A site that mixes exposed hydrophobic side chains with acidic residues and open loop backbone poses an awkward problem: a binder has to cover the greasy parts without leaving the polar groups short of partners. Here the site belonged to a 2-hydroxychromene-2-carboxylate isomerase from Gammaproteobacteria, and the binder was a 63-residue helical minibinder. All structures and binding outcomes below were computed, and none was measured.

Target sequence: MASVEYYFCLNSPWSLFAAEQLLRVRSDHDFDLIVKPIEIARLFDETGGLPLKKRSPNRQTYRLQELTRWSQRLGIPINLHPAHYPCNEAFADALVLSAEKEKGQGLEMAISIGRGLWCEDADIADPDFIASQAEKFGLSAVLDQTQSTRVLAENTAKLIEKGGFGVPTFIVGEQVFWGQDRIDFLIEALS

Starting binder: MGINELLAAGKLTLREAIERLLELYPDDPEAFEQNRRYARAFARYFRRLRGESPDDEDEAPRR

Co-folded model of the target and the binder:
């Protein structure tokens, strides 16, 4: 059974689209999924990425058009301008890792939080939101920020080492697939 | 074992967790305050999970 490494950040709506699609196809394909949240600012800094607000106006406008197209195609009705974006995702990332460790449900937690941010205008940095997500998944333990920060740093370093430069990114063996719209190629590589 | 894991196990009070957070962030009051708010929310959840009162008055720090 092949392992798929899924690198993402919760602030990325493209990562939400990728996570939803992975969940939809997981029952039809045989692979292990390894969820790997990363530090997006470090990734961009070390691989030459440009943060959204520093991109040209034409690129920012195009991003909104593409988000609308993919939102409609995938049936994931995101808010293009959520009230609490960008946000500090450190504690939400700790929840993803905690859900994976205790329940094997890191992908499902990432989707639940991502829908909160992008579909429900939730403040995913709010302590009450974080506690409600732990309760929703029945978590009996949650990692500290220092523990999750260490894991994110390791994931980010590994992604850079393997040739990654953005999120969402899927890695199978030596193959890198960047973008929520590369899942067809990912599935072909697993076959 | 991290602070939240000890809170979950009932091996730290909220006050004790806050004392450890002060030691972790002695010169970063923003990080301390963020982590204190999360510790309070998790302490309430974990106490409820254990069938205990979600009382948060134990967070007052000793200095």
């Amino acid at each position: 059974m092949a392992s798929v490494e899924y690198y993402f950040c919760l602030n990325s709506p493209w990562s939400l689209f990728a996570a939803e699609q992975l969940l939809r196809v997981r029952s039809d394909h045989d692979f292990d999924l390894i969820v790997k949240p990363i530090e997006i600012a470090r990734l961009f800094d070390e691989t030459g990425g440009l943060p959204l607000k520093k991109r040209s106006p034409n690129r920012q406008t195009y991003r909104l058009q593409e988000l609308t197209r993919w939102s409609q195609r995938l049936g994931i009705p995101i808010n293009l301008h959520p009230a609490h974006y960008p946000c500090n995702e450190a504690f939400a990332d700790a929840l993803v890792l905690s859900a994976e460790k205790e329940k094997g449900q890191g992908l499902e937690m990432a989707i639940s939080i991502g829908r909160g941010l992008w579909c429900e205008d939730a403040d995913i940095a709010d302590p009450d939101f974080i506690a409600s997500q732990a309760e929703k998944f029945g978590l009996s333990a949650v990692l500290d920020q220092t523990q999750s920060t260490r894991v994110l740093a390791e994931n980010t370093a590994k992604l850079i080492e393997k040739g990654g430069f953005g999120v969402p990114t899927f890695i199978v063996g030596e193959q890198v697939f960047w973008g929520q719209d590369r899942i067809d190629f990912l599935i072909e590589a697993l076959s | 074992m991290g602070i939240n894991e000890l809170l979950a196990a009932g091996k730290l009070t909220l006050r004790e967790a806050i004392e450890r957070l002060l030691e972790l962030y002695p010169d970063d009051p923003e990080a301390f305050e963020q982590n204190r708010r999360y510790a309070r929310a998790f302490a309430r959840y974990f106490r409820r999970l254990r069938g205990e009162s979600p009382d948060d008055e134990d967070e007052a720090p000793r200095r």

The binder's first helix met the target loop around D144, while its third helix lay across target F91, P127, I130 and V142 and reached E135. Each candidate carried binder mutations and was compared with the reference, the best design up to that point. Residues numbered 91 and above are the target's.

The first candidate was N4->I/N35->H/F42->L. Binder N4 had hydrogen-bonded to target L143 and D144, N35 had touched F91 and bonded to Q145, and F42 had rested on I130 and V142. The modelled interaction got much stronger, and this became the reference. I4 kept the backbone bond to D144 and added V142, H35 stayed on F91, and L42 sat against A131 and V142. Better hydrophobic cover of V142 plausibly outweighed losses such as the salt bridge from binder E5 to K101, though no single mutation could be credited.

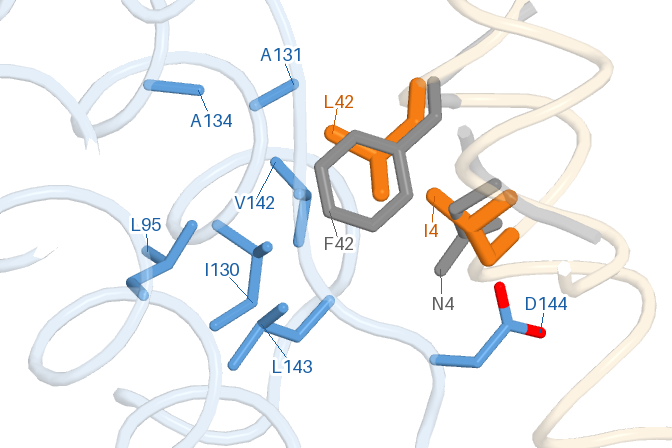
F42->L and N4->I near target A131, V142 and D144, with old side chains gray, new ones orange and target residues blue. These views use one predicted model apiece and draw its polar contacts as dashes; a bond that most other predictions lack is treated as absent in the text.

E5->L/R37->D/L42->Q changed a glutamate whose backbone bonded to target D144, an arginine lying on P127, and the leucine on A131 and V142. It was predicted to destabilize the complex severely, and no reliable pose emerged. Glutamine probably suited that nonpolar patch poorly, and D37 may have been repelled by target D126 and D128.

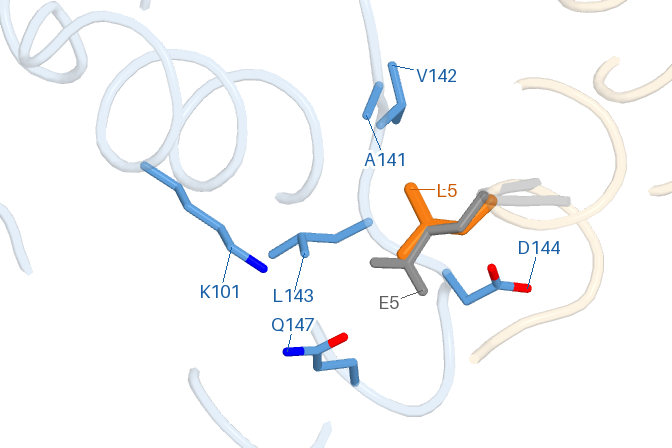
E5->L, overlaid on the reference pose, near target K101, L143 and D144.

In G2->S/I4->N/A43->G, the glycine had grazed target D144, the isoleucine had covered V142 and D144, and the alanine had no lasting contact. The modelled interaction weakened. S2 and N4 both hydrogen-bonded to D144, but position 4 lost V142, suggesting that extra polar bonds were a poor trade for hydrophobic burial. G43 may also have loosened its helix.

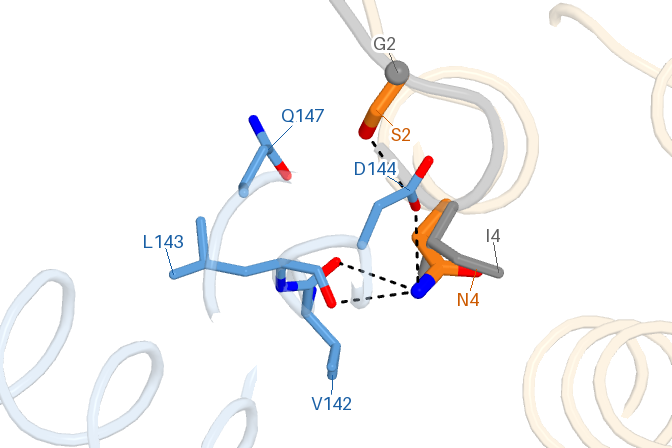
I4->N and G2->S beside target V142, L143 and D144.

I4->N/Q34->V replaced the same isoleucine along with a glutamine that leaned on target F91. A large destabilization was predicted, with no dependable placement of the binder. Losing cover on V142 while putting a β-branched valine into helix 3 could have strained both contact regions.

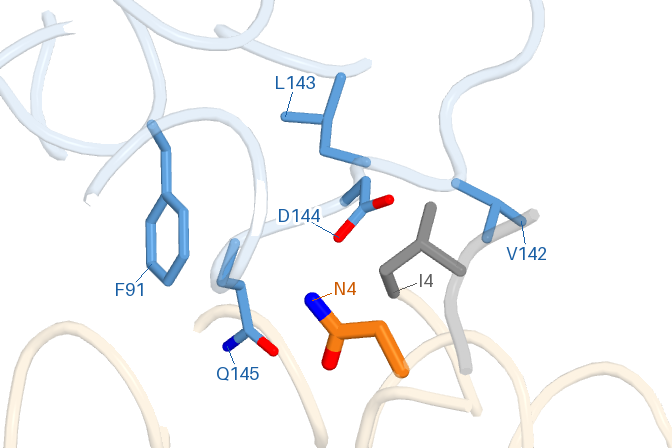
I4->N with target V142, L143 and D144.

Next came E5->D/L42->I/L49->Y, at positions that had touched target D144, the A131 and V142 pair, and S140, respectively. The modelled interaction became far weaker, leaving no trustworthy contacts to read. Aspartate and isoleucine both favor helices less than the residues they replaced, which may have mattered.

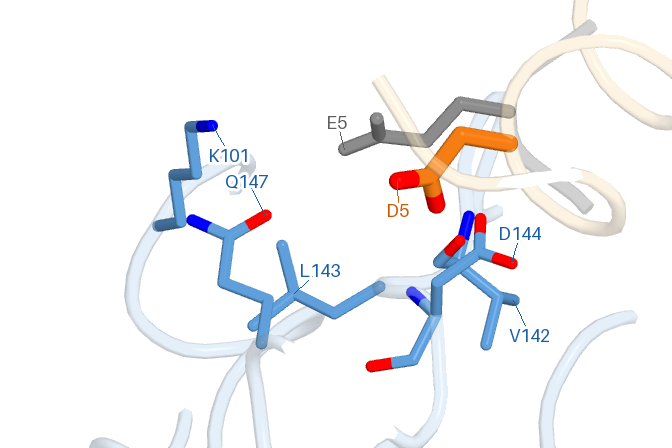
E5->D, superposed on the reference pose, near target K101, D144 and Q147.

A8->R/Y38->L/R48->K altered an alanine that skimmed target S140 and A141, a tyrosine on F91 and I130, and the arginine paired with E135. The mutations were predicted to destabilize the complex greatly. Yet R8 bonded to the S140 backbone, L38 lay on P127 and I130, and K48 kept the salt bridge. Binder E5 lost its backbone bond to D144, but the contacts did not readily explain so large a drop.

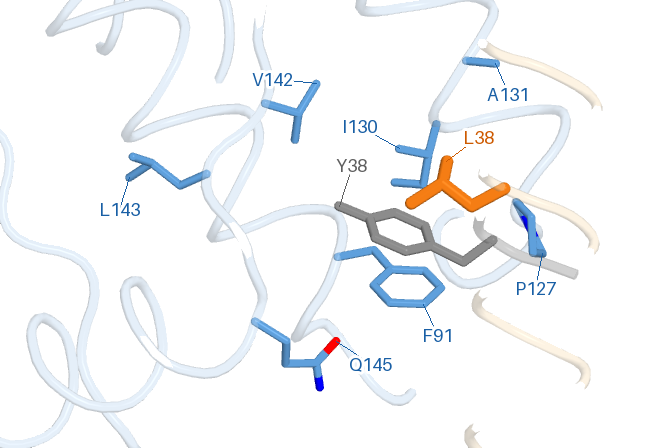
Y38->L among target F91, P127 and I130.

Y38->V/F46->L exchanged two aromatic rings, one against target F91 and I130, the other against A141 and V142. The modelled interaction weakened sharply and the pose became uncertain. Valine may have been too short to span its patch, although L46 could equally have contributed.

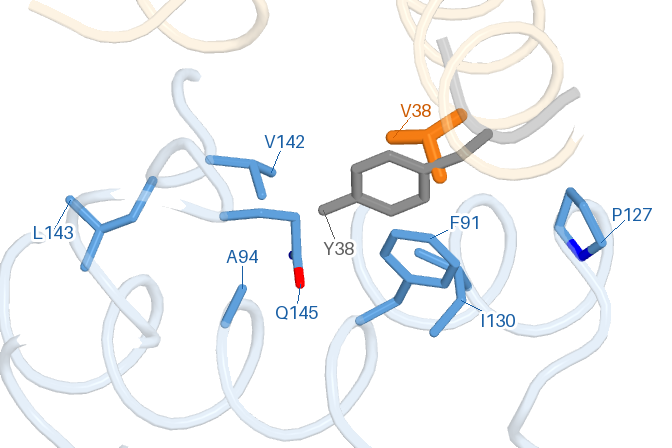
Y38->V, placed on the reference pose, near target F91, P127 and I130.

E5->R/A8->V/Y45->N involved the glutamate at target D144, the alanine near S140, and a tyrosine that lay along A134, E135 and L139 and bonded to backbone there. The complex was predicted to be much less stable, with no settled binding mode. Asparagine probably could not match the tyrosine's reach.

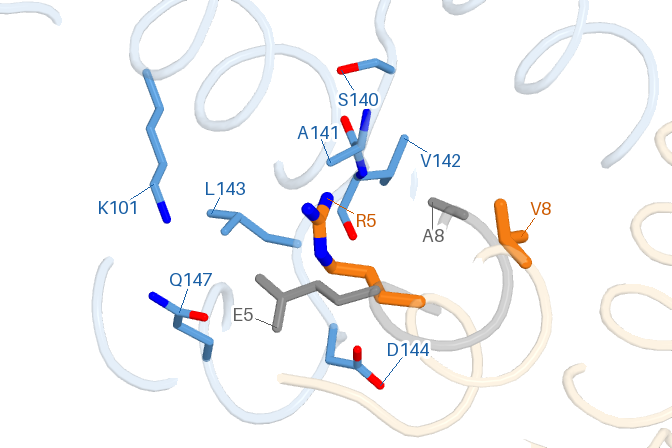
E5->R and A8->V, overlaid on the reference pose, near target S140, A141 and D144.

In I3->Y/R37->W/Y38->F, the old residues had supplied a backbone bond to target D144, contact with P127, and cover for F91 and I130. The modelled interaction got far weaker. Without a credible pose, crowding by the new rings at positions 3 and 37 remained only a guess.

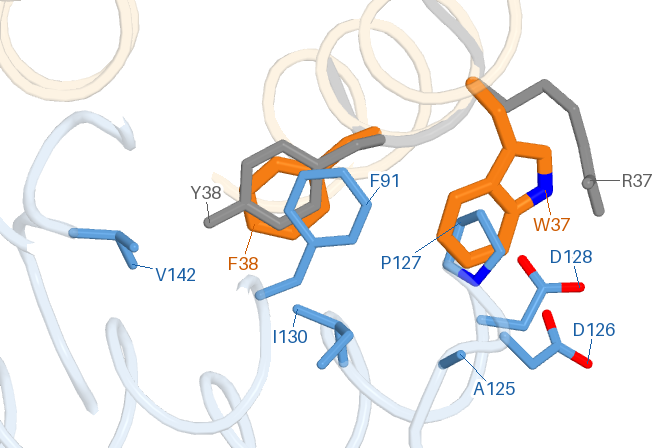
Y38->F and R37->W, set on the reference pose, beside target F91, D126 and P127.

I4->N/H35->Y changed the isoleucine on target V142 and D144 and the histidine on F91. The pair was predicted to destabilize the complex heavily, and the binder found no clear position. Asparagine presumably gave up hydrophobic contact again, and tyrosine may have been too large beside F91.

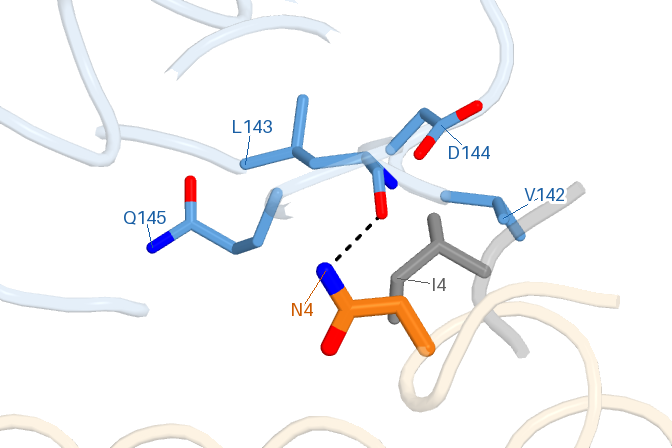
I4->N next to target V142, D144 and Q145.

H35->Y/R48->H combined that change at target F91 with one at the arginine bridging to E135. A much weaker modelled interaction followed, again without a reliable pose. Histidine, short and mostly neutral, was unlikely to sustain the salt bridge.

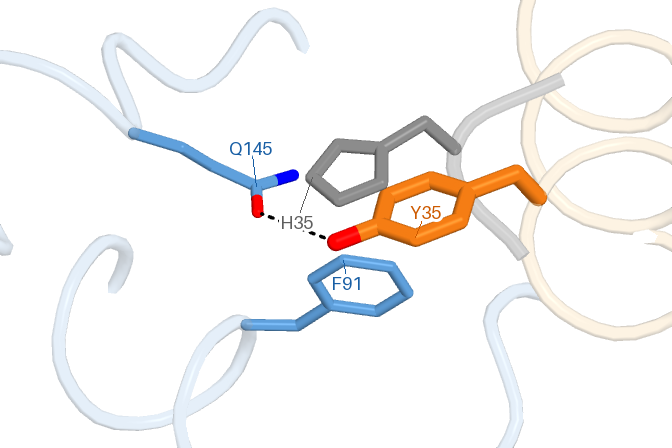
H35->Y with target F91 and Q145.

Y38->F/Y45->D mutated the tyrosine on target F91 and I130 and the one along A134, E135 and L139. The prediction was a strong destabilization, with the geometry unresolved. Aspartate would have removed the ring and brought negative charge toward E135, a likelier culprit than the hydroxyl missing at position 38, though the two were not separated.

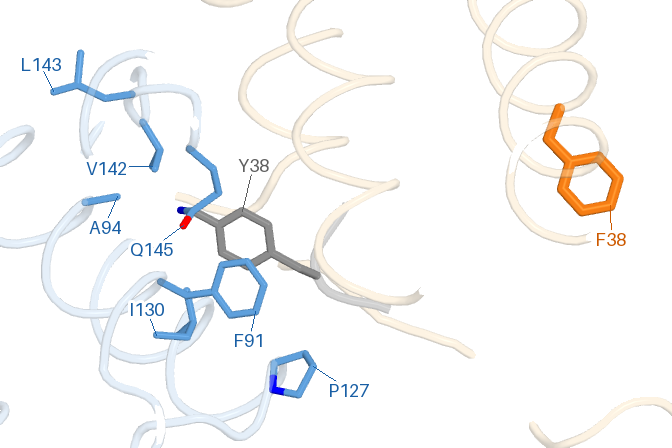
Y38->F, superposed on the reference pose, among target F91, P127 and I130.

A8->G/Y38->L trimmed the alanine that brushed target S140 and A141 and replaced the tyrosine on F91 and I130. The modelled interaction got stronger, and both mutations passed into the new reference. L38 touched F91, P127 and I130 together, while G8 only grazed S140. Binder R37 gained a salt bridge to D126 and E5 reached L143, while F46 moved from A141 and V142 to S140. Leucine probably fitted this patch well, though glycine's share was unknown. Since A8->R/Y38->L/R48->K had contained the same leucine, its decline more likely came from R8 or K48.

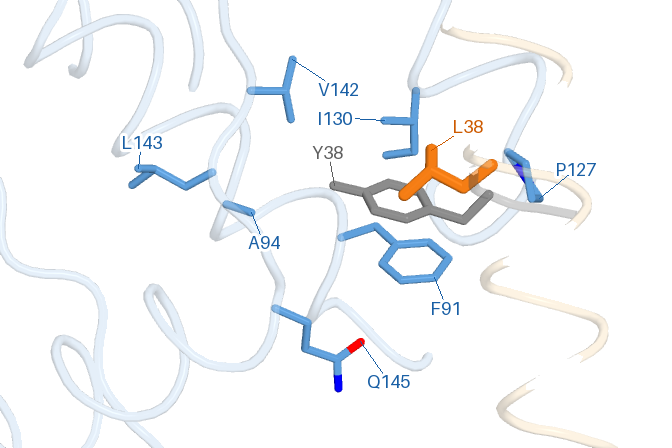
Y38->L with target F91, P127, I130 and V142.

I3->K/R48->Y changed the residue whose backbone bonded to target D144 and the arginine paired with E135. It was predicted to destabilize the complex markedly, and no convincing pose remained. Tyrosine could not supply the positive charge, and lysine near a helix's amino end may have opposed the helix dipole.

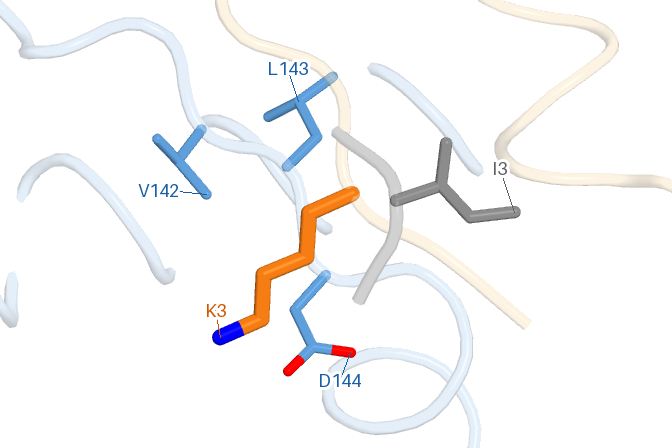
I3->K near target V142, L143 and D144.

With I4->N/Q34->V/H35->Y, the isoleucine had covered target V142 and D144, and the other two residues had shared F91, with H35 also bonding to Q145. The modelled interaction was far weaker and the placement uncertain. As with these mutations earlier, disturbed packing at V142 and F91 was a reasonable reading.

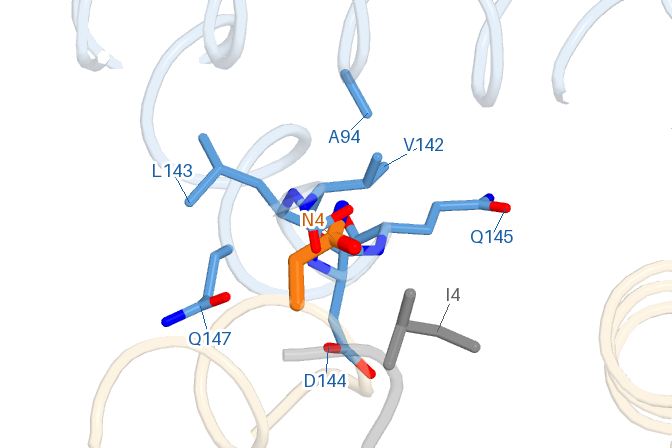
I4->N, laid on the reference pose, near target V142, D144 and Q145.

I3->D/F46->L replaced the isoleucine backbone-bonded to target D144 and the phenylalanine on S140. This candidate was predicted to destabilize the complex greatly. The binder shifted: L42 and L46 met A141, D3 only skimmed it, and I4 lost both V142 and D144. Repulsion between D3 and target D144 may have dislodged helix 1.

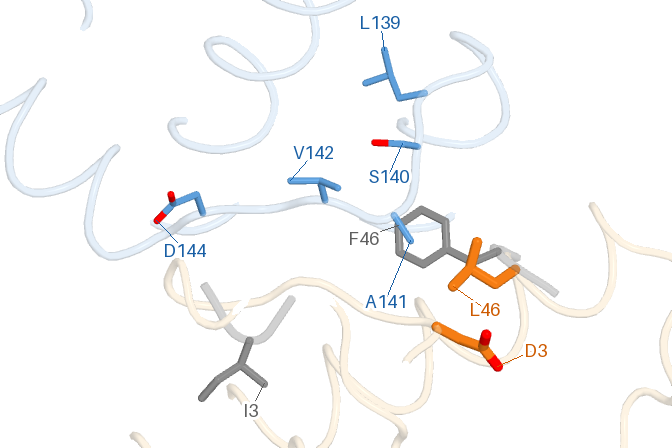
F46->L and I3->D near target S140, A141 and D144.

Q34->Y/A41->V enlarged the glutamine on target F91 and an alanine just within reach of P127, D128 and A131. The modelled interaction got weaker. Y34 spread over F91, A125 and P127 and bonded to the A125 backbone, V41 met P127 and A131, and R37 gained a salt bridge to D128. However, binder L42 lost V142, perhaps because the added bulk tilted helix 3.

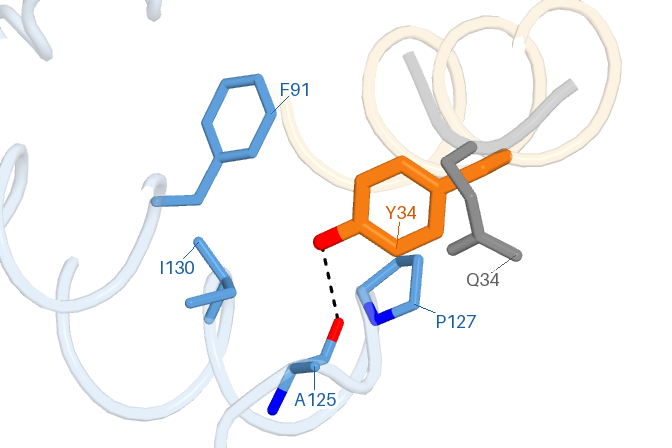
Q34->Y with target F91, A125 and P127.

The best design overall was therefore the reference set by A8->G/Y38->L. It carried N4->I/A8->G/N35->H/Y38->L/F42->L, had a confidently predicted interface, and gave a far stronger modelled interaction than the start.

Final binder: MGIIELLGAGKLTLREAIERLLELYPDDPEAFEQHRRLARALARYFRRLRGESPDDEDEAPRR

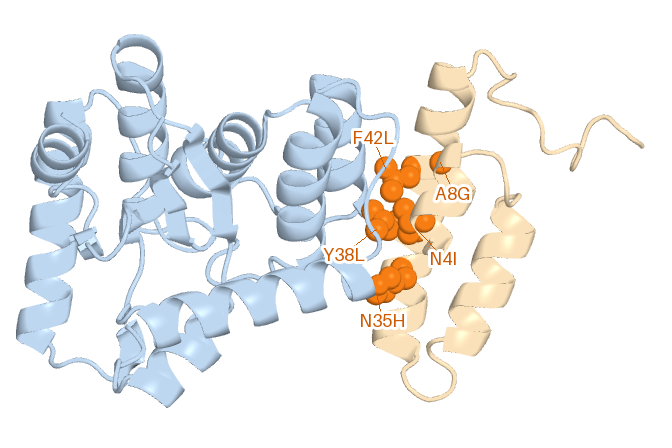
The final complex, with the target pale blue, the binder pale orange and side chains that differ from the start as orange spheres.

On binder helix 1, the predictions favored backbone hydrogen bonds from positions 3 to 5 to target D144, with a hydrophobic isoleucine at 4 covering V142. On helix 3, they favored leucine at 38 against F91, P127 and I130, leucine at 42 against A131 and V142, and the moderately sized polar Q34 and H35 beside F91. The best design also kept arginines at 37 and 48 for target D126 and E135, a tyrosine at 45 reaching the L139 backbone, and the hydrophobic F46 and L49 over S140.

The predictions disfavored candidates with charge at binder position 3, polar residues at 4 or 42, short side chains at 45, tyrosine at 34 or 35, or any tested replacement of either arginine. Because the mutations always came in groups, these preferences remained inferences, but extra contacts did not rescue the candidates that gave up packing on target V142 from position 4 or 42.